Designing a minibinder for a TubC docking domain protein

How can a small protein cover a patch of oily side chains while also satisfying the exposed strand backbone and charged residues beside it? That is the problem posed by this site on a TubC N-terminal docking domain-containing protein from Pseudomonadota. All structures and binding outcomes here are computed, not measured.

Target sequence: MNAIEIIKELRGQNFTVKADGDYLELSPPEKITDELINRLKKHKPAIIAELKREERRNKVLAILADNPSTSRAIIADVDSDPDNVILTIAIRDQYSFEMTIPKAKYDAFILLELIEKGSLQ

Starting binder, 78 residues: PMSIKEEIVDIAEAILEAMPGEDVEITISAPDADFILSMVVPDISDERARREFRREYREMLEEAEELIREDRERRENQ

Predicted starting complex, target first:
């Protein structure tokens, strides 16, 4: 069972699932059993990664919703992965994708230049 | 007017050209969909590598569209 399926199962059981840094928050806390915790330990990193991907996707789509004359938006996540910057790009409210770029070659000024040229927002 | 898939490929190419090198990973996912598609991107500094990247990424976008379409149809038929 992969992380996406686990998140759907938990939400189907009326849990709220959130990532907080490197740990997983479930609510309501009174429904959490030691058995559930033990089952989730194997998948914790993958679940956190997927939840963070959801957050990034929601942020970039919110930028498009707040700027209706704009067809493209981008955010850069420099905090979630110690070795990489994660770029999230949304286009026309239909598509989003991520690019994982090693921090050693990431150049924020180049990205800003692409935005200023009208290639991105 | 460029198709949305061609626009996506053009944006990714522009970013890769501005920050060249290997070990870039591109991931496609969608809200409420049961898939994650990923590819590791080679150095696109020469024209042949650039054409191969554009072909491979376009194919991945087409696969993602099919998976989204199939998931949407499954939900509508329930």
């Amino acid at each position: 069972m992969n992380a996406i399926e686990i998140i759907k199962e938990l939400r189907g059981q009326n849990f709220t699932v959130k990532a907080d840094g490197d740990y997983l928050e479930l609510s309501p806390p009174e429904k959490i059993t030691d058995e559930l915790i033990n089952r989730l330990k194997k998948h914790k990193p993958a679940i956190i990664a997927e939840l963070k991907r959801e957050e990034r996707r929601n942020k970039v789509l919110a930028i498009l919703a707040d700027n209706p004359s704009t067809s493209r938006a981008i955010i850069a996540d420099v905090d979630s992965d110690p070795d990489n910057v994660i770029l999230t790009i949304a286009i026309r409210d239909q598509y989003s994708f991520e690019m994982t770029i090693p921090k050693a070659k990431y150049d924020a000024f180049i990205l800003l230049e692409l935005i200023e040229k009208g290639s991105l927002q | 007017p460029m198709s949305i898939k061609e626009e996506i490929v053009d944006i990714a190419e522009a970013i890769l050209e501005a920050m060249p090198g290997e070990d870039v990973e591109i991931t496609i996912s969608a809200p409420d969909a049961d898939f994650i598609l990923s590819m590791v991107v080679p150095d696109i500094s020469d024209e042949r590598a650039r054409r191969e990247f554009r072909r491979e990424y376009r194919e991945m976008l087409e696969e993602a569209e099919e998976l989204i379409r199939e998931d949407r149809e499954r939900r509508e038929n329930q």

At the start, the binder's first helix lies across target Ile91, Phe97 and Met99, and its strand pairs with the backbone of target Glu98 and Thr100. Each round makes replacements in the template, meaning the best design so far, and is compared with it. Replacements are always in the binder, and target residues are marked as such.

1. Is the Asp34→Glu + Glu65→Asp variant predicted to be a stronger or weaker binder than the template? Neither, it is about on par, and the template stays. The longer acid at loop position 34 keeps the salt bridge to target Lys8. In the second helix, the shorter Asp65 loses a hydrogen bond and most of its contact with target Tyr95, while binder Glu7 loses its salt bridge to target Arg92. Those links appear dispensable here.

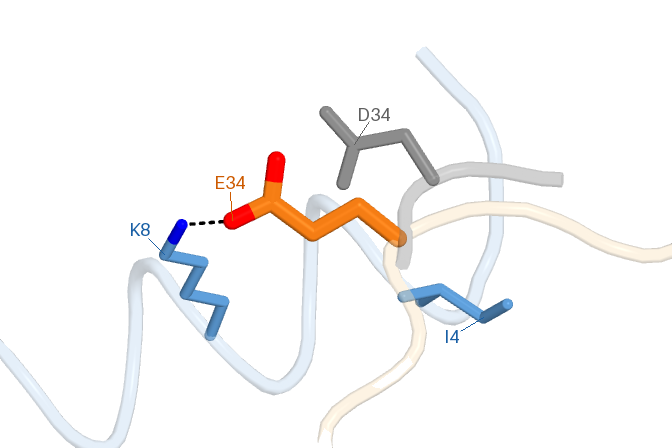
Asp34→Glu near target Ile4 and Lys8, with the old side chain gray, the new one orange and target residues blue. These views use one predicted model apiece and draw its polar contacts as dashes; the text follows the consensus of the predictions, so the two can differ.

2. Does Glu22→Trp weaken predicted binding to the target? Yes, it does. Glu22 sits in a loop and only grazes target Pro102 and Lys105. The tryptophan variant cannot be placed reliably on the target, so contacts offer no explanation for the loss.

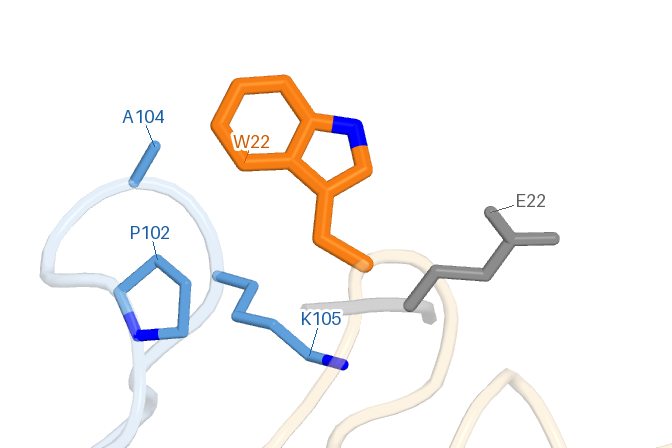
Glu22→Trp with target Pro102, Ala104 and Lys105.

3. Does Ile11→Glu + Leu16→Tyr + Phe35→Tyr make the modelled association less stable? Yes, far less stable. In the template's first helix, Ile11 rests against target Arg72, Ile91 and Leu120, and Leu16 against target Met99, while loop residue Phe35 skims target Ile4. The variant's position is uncertain. Forcing a charge and a bulky ring into a largely nonpolar face is a plausible cause, but no single replacement can be blamed.

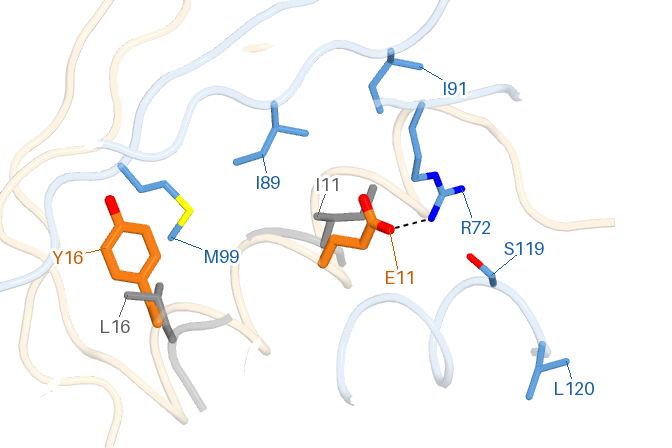
Ile11→Glu + Leu16→Tyr among target Arg72, Ile91, Met99 and Leu120.

4. Is the Ile26→Phe variant expected to bind more strongly or more weakly than the template? More weakly. Ile26 projects from the binder's strand onto target Met99. No dependable arrangement emerges with phenylalanine, so it is only an inference that the rigid ring fits this space less well than a branched aliphatic chain.

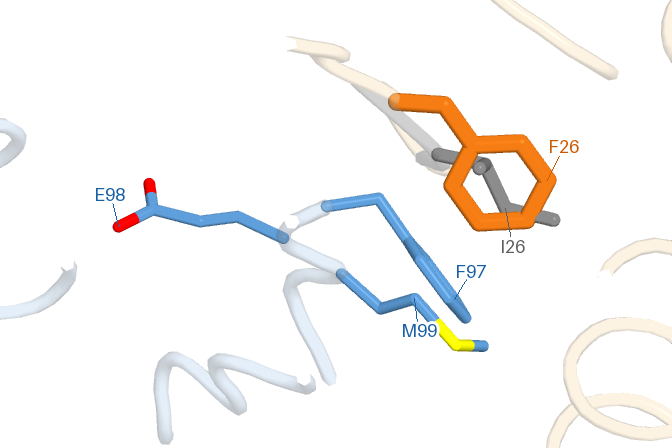
Ile26→Phe beside target Phe97, Glu98 and Met99.

5. Does Tyr57→Phe make this a weaker binder in the prediction? No, a far stronger one, and it becomes the template. Tyr57, in the second helix, hardly reaches target Phe97, whereas Phe57 settles against it. Binder Val24 also gains contact with target Met99 and Ile101. Only a hydroxyl has been removed, which suggests that this polar group was keeping the nonpolar surfaces from closing together.

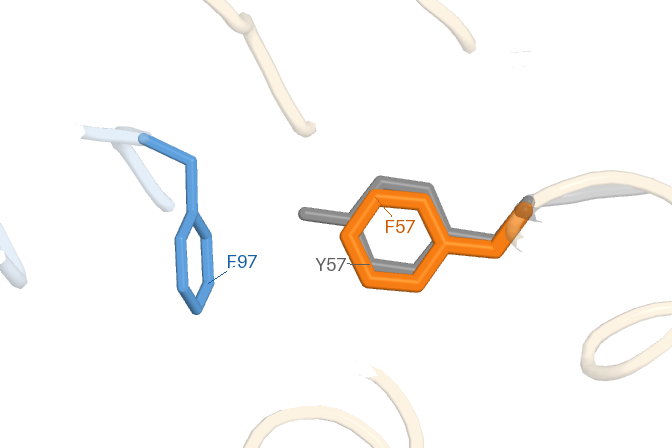
Tyr57→Phe next to target Phe97.

6. Does Ile11→Thr + Asp34→Pro make the computed association less stable? No, it becomes more stable, and both replacements carry forward. Ile11 has only marginal contact in this template, while the smaller Thr11 sits against target Ile91. Pro34 gives up the salt bridge to target Lys8, and binder Ile15 shifts from target Leu87 to Ile89. A better seated helix or a stiffer loop could each account for the gain.

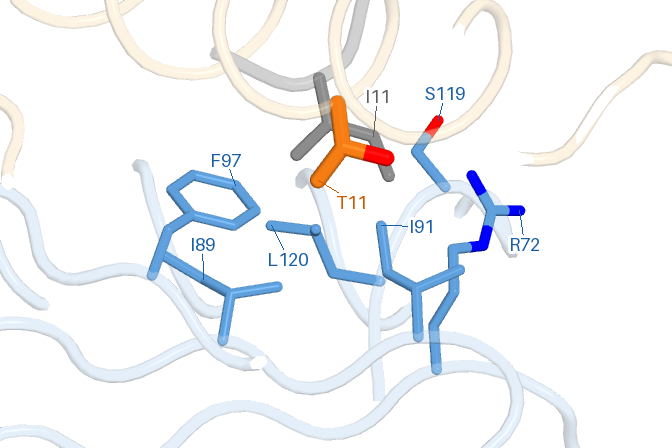
Ile11→Thr among target Arg72, Ile89, Ile91 and Phe97.

7. Is the Glu7→Asp + Ala18→Lys + Asp23→Ala variant a stronger or weaker predicted binder than the template? Far weaker. In the first helix, Asp7 keeps the salt bridges to target Arg72 and Arg92, but loses the packing against them and a hydrogen bond to target Ser71. Further along, Lys18 pairs with target Glu113 yet approaches the like charge of target Lys117. Strand position 23 stays peripheral. Shorter reach, repulsion or the loss of Asp23 may each contribute.

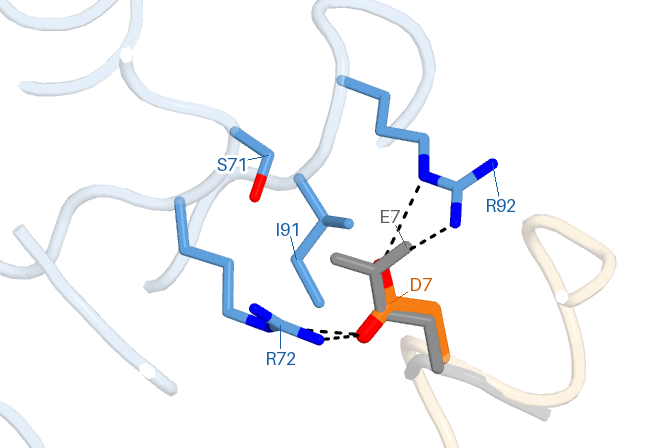
Glu7→Asp with target Ser71, Arg72, Ile91 and Arg92.

8. Does Asp23→Ile + Asp32→Ala weaken modelled binding? Yes, greatly. Either residue at strand position 23 merely brushes target Thr100 and Pro102. In the loop, Asp32 has a backbone hydrogen bond to target Lys8, while Ala32 has no lasting contact. That seems little for so large a drop, so the aspartates may also support the binder's local shape or charge balance.

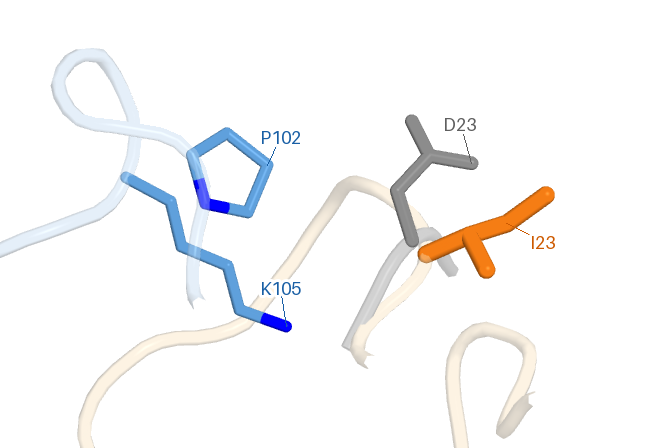
Asp23→Ile near target Pro102 and Lys105.

9. Does Glu22→Trp + Thr27→Val + Ile68→Val make the predicted complex less stable? Yes, less stable. Trp22 gains packing and a backbone hydrogen bond with target Lys105, Val27 preserves the strand pairing with target Glu98, and position 68 in the second helix remains without steady contact. These contacts do not explain the decline, though Trp22 was also unfavorable alone in round 2.

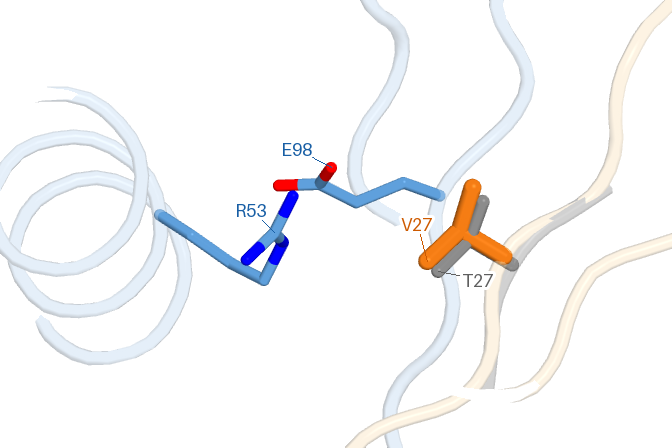
Thr27→Val beside target Arg53 and Glu98.

10. Is the Ala30→His variant computed to be stronger or weaker than the template? Neither, it binds about as well and is not adopted. Alanine and histidine at this loop position both lie at the fringe of target Arg57, and binder Met19 loses contact with target Ile101. The added ring seems to find no useful partner in this setting.

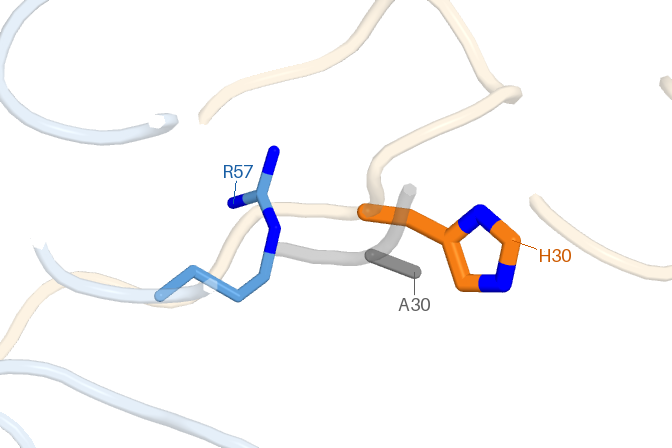
Ala30→His near target Arg57.

11. Does Ala18→Gln + Pro31→Ile make for a weaker predicted binder? Yes, far weaker. Gln18 reaches from the first helix to target Ile110, and Ile31 keeps the loop's contact with target Arg57 while adding target Leu61. The added contacts leave the result unexplained. Proline may hold the loop in shape, or position 18 may need to stay small, which would also fit round 7.

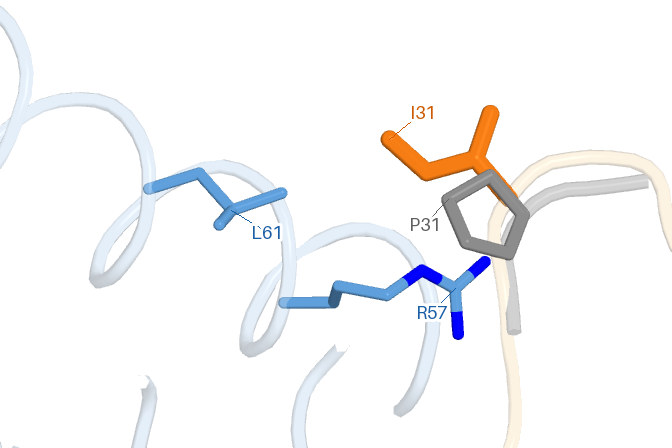
Pro31→Ile with target Arg57 and Leu61.

12. Does Phe35→Ala make the modelled association less stable? Yes, stability falls. Phe35 has only a glancing contact with target Ile4, and alanine has none that persists. Elsewhere, binder Thr11 and Met19 lose their hold on target Ile91 and Ile101, respectively. The loop's aromatic ring may therefore brace the binder so that other residues meet the target.

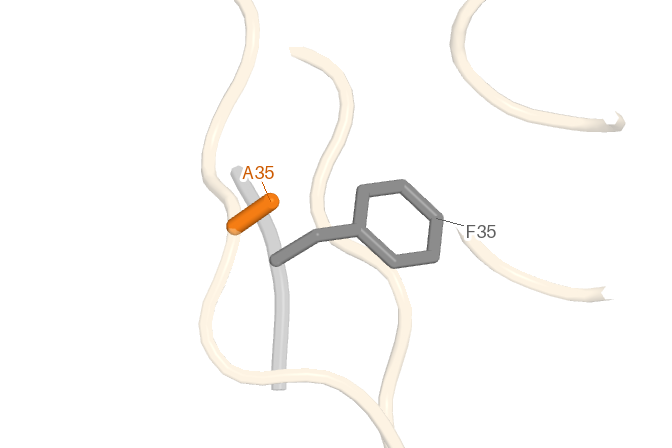
Phe35→Ala, with no target residue close enough to be drawn.

13. Is the Ile4→Leu + Ser29→Gln variant expected to be a stronger or weaker binder than the template? Weaker. In the first helix, Leu4 keeps target Ile91 and Arg92 and adds target Gln94 and Tyr95. On the strand, Gln29 trades serine's hydrogen bond to target Arg57 for one to target Glu50, and binder Pro31 also leaves that arginine. Disturbing this region may outweigh the extra helix contacts.

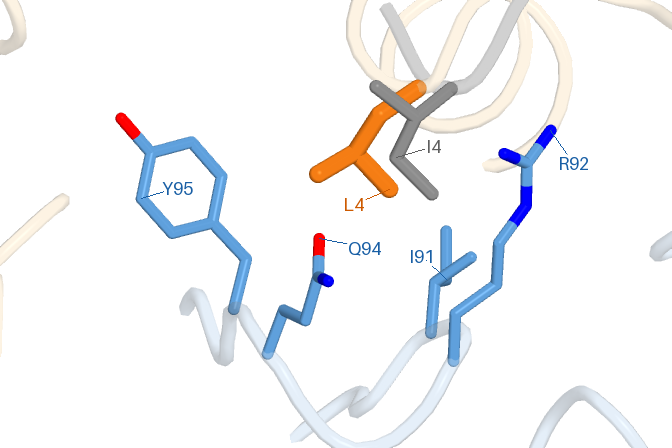
Ile4→Leu among target Ile91, Arg92, Gln94 and Tyr95.

14. Does Ile28→Gln weaken computed binding? No, binding is essentially unchanged, and the template stays. Both side chains at this strand position make only faint contact with target Ser96 and Phe97. With so little interface to lose, the position apparently tolerates a polar amide.

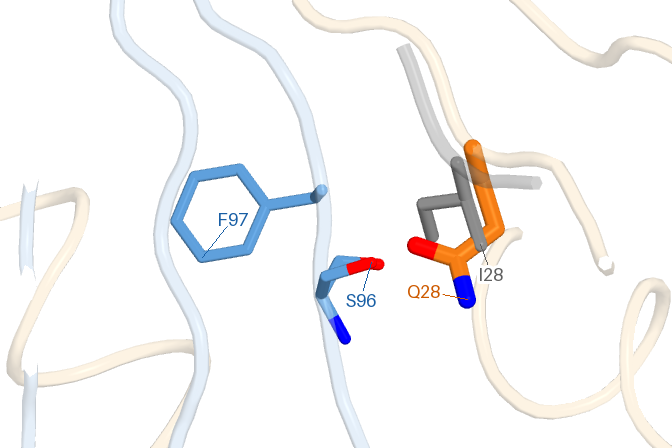
Ile28→Gln beside target Ser96 and Phe97.

15. Does Ile8→Lys + Met19→Phe + Ala30→His make the predicted association less stable? No, it becomes more stable, giving a new template. In the first helix, Lys8 loses isoleucine's packing with target Tyr95 but still lies along target Ile91 and Phe97, and its charged tip pairs with target Asp93. Loop residue Phe19 retains target Ile101 and Tyr106 and extends to target Lys105, Asp107 and Ile110. His30 now meets target Gln94 and Tyr95. It was neutral alone in round 10, so the gain probably needs at least one of the other replacements.

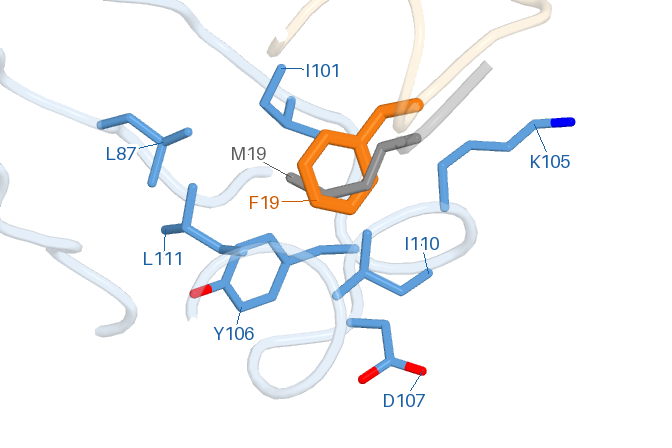
Met19→Phe among target Ile101, Lys105, Tyr106, Asp107 and Ile110.

16. Is the Ala12→Leu variant modelled as stronger or weaker than the template? Neither, it is about level, so alanine remains. Ala12 in the first helix touches target Phe97 and Met99, while leucine keeps only the former. Binder Ile28 and Leu61 gain contact with target Phe97, but binder Glu25 loses its backbone hydrogen bond to target Thr100. Gains and losses may cancel.

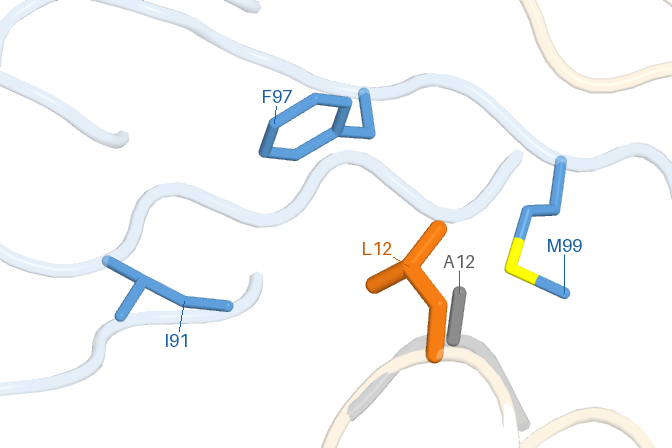
Ala12→Leu with target Ile91, Phe97 and Met99.

17. Does Asp23→Glu + Glu25→Tyr make this a weaker binder in the prediction? Yes, weaker. On the strand, Glu23 stays at the margin of target Thr100, and Tyr25 keeps the backbone hydrogen bond to it. The contacts reveal no cause. Every variant lacking Asp23 has fared worse, although each carried other replacements too.

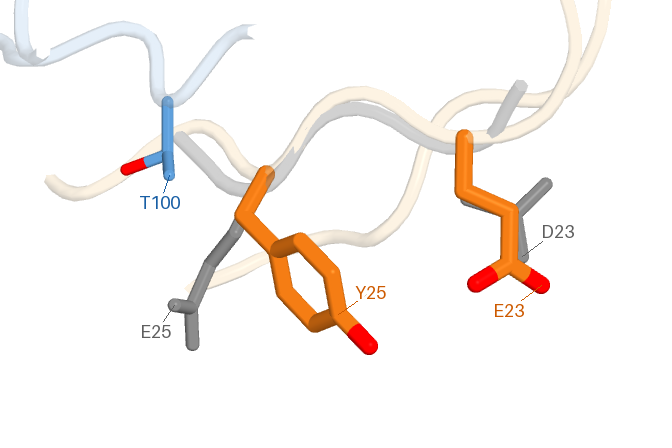
Asp23→Glu + Glu25→Tyr near target Thr100.

18. Does Thr11→Val + Gly21→Ala make the computed association less stable? No, it becomes more stable, and both replacements are kept. Thr11 sits loosely in this template, while valine, with a methyl in place of the hydroxyl, fits against target Arg72 and Ile91. In the loop, Gly21 scarcely meets target Lys105, whereas Ala21 rests on target Pro102. Either small nonpolar addition could help, despite binder Val24 losing contact with target Met99.

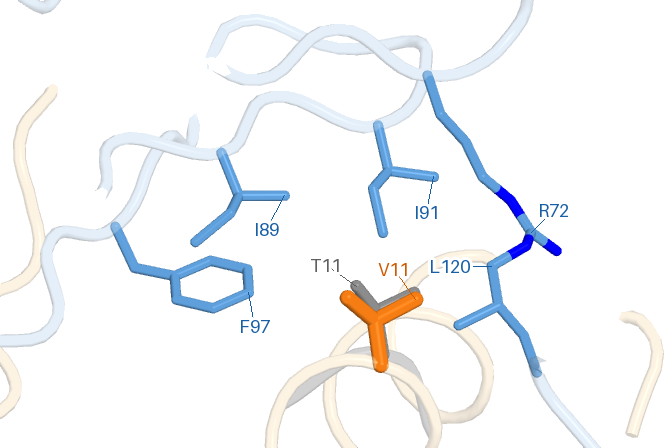
Thr11→Val among target Arg72, Ile89, Ile91 and Phe97.

The best design overall carries Ile8→Lys + Ile11→Val + Met19→Phe + Gly21→Ala + Ala30→His + Asp34→Pro + Tyr57→Phe. It is predicted to bind far better than the starting binder, with a confidently modelled interface.

Final sequence: PMSIKEEKVDVAEAILEAFPAEDVEITISHPDAPFILSMVVPDISDERARREFRREFREMLEEAEELIREDRERRENQ

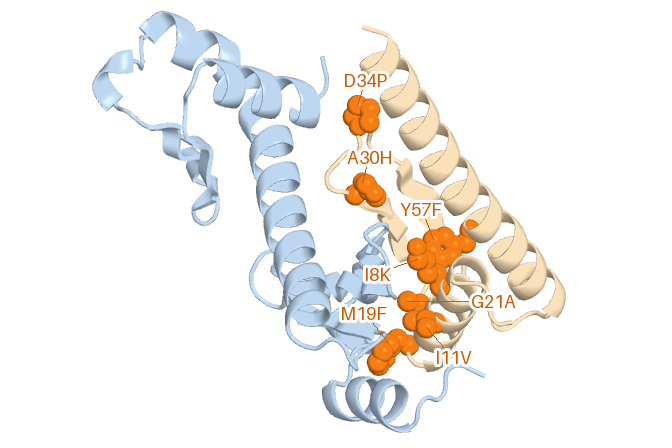
The whole final complex, with the target pale blue, the binder pale orange and side chains that differ from the start as orange spheres.

What does this target want from a binder? The predictions favor close nonpolar cover over target Ile91, Phe97, Met99 and Ile101. Binder Val11, Ala12, Ile15, Leu16, Val24 and Ile26 supply the aliphatic part, and phenylalanine at 57 is the clearest single gain. Phe19 and Ala21 extend the cover, though each arrived with other replacements.

Around that patch, the favored design pairs binder Glu7 with target Arg72 and Arg92, and binder Lys8 with target Asp93. The backbone at binder positions 25, 27 and 29 bonds to target Thr100, Glu98 and Ser96, while binder Ser29 and Pro31 engage target Arg57.

The predictions argue against tyrosine at 57, tryptophan at 22, phenylalanine at 26 and alanine at 35. Less directly, combined replacements caution against a charge at 11, larger residues at 16 or 18, and giving up Glu7, Asp23, Ser29, Pro31 or Asp32. Extra contacts at the rim often accompany weaker predicted binding, so the better prospect is a snug central fit with the strand pairing intact.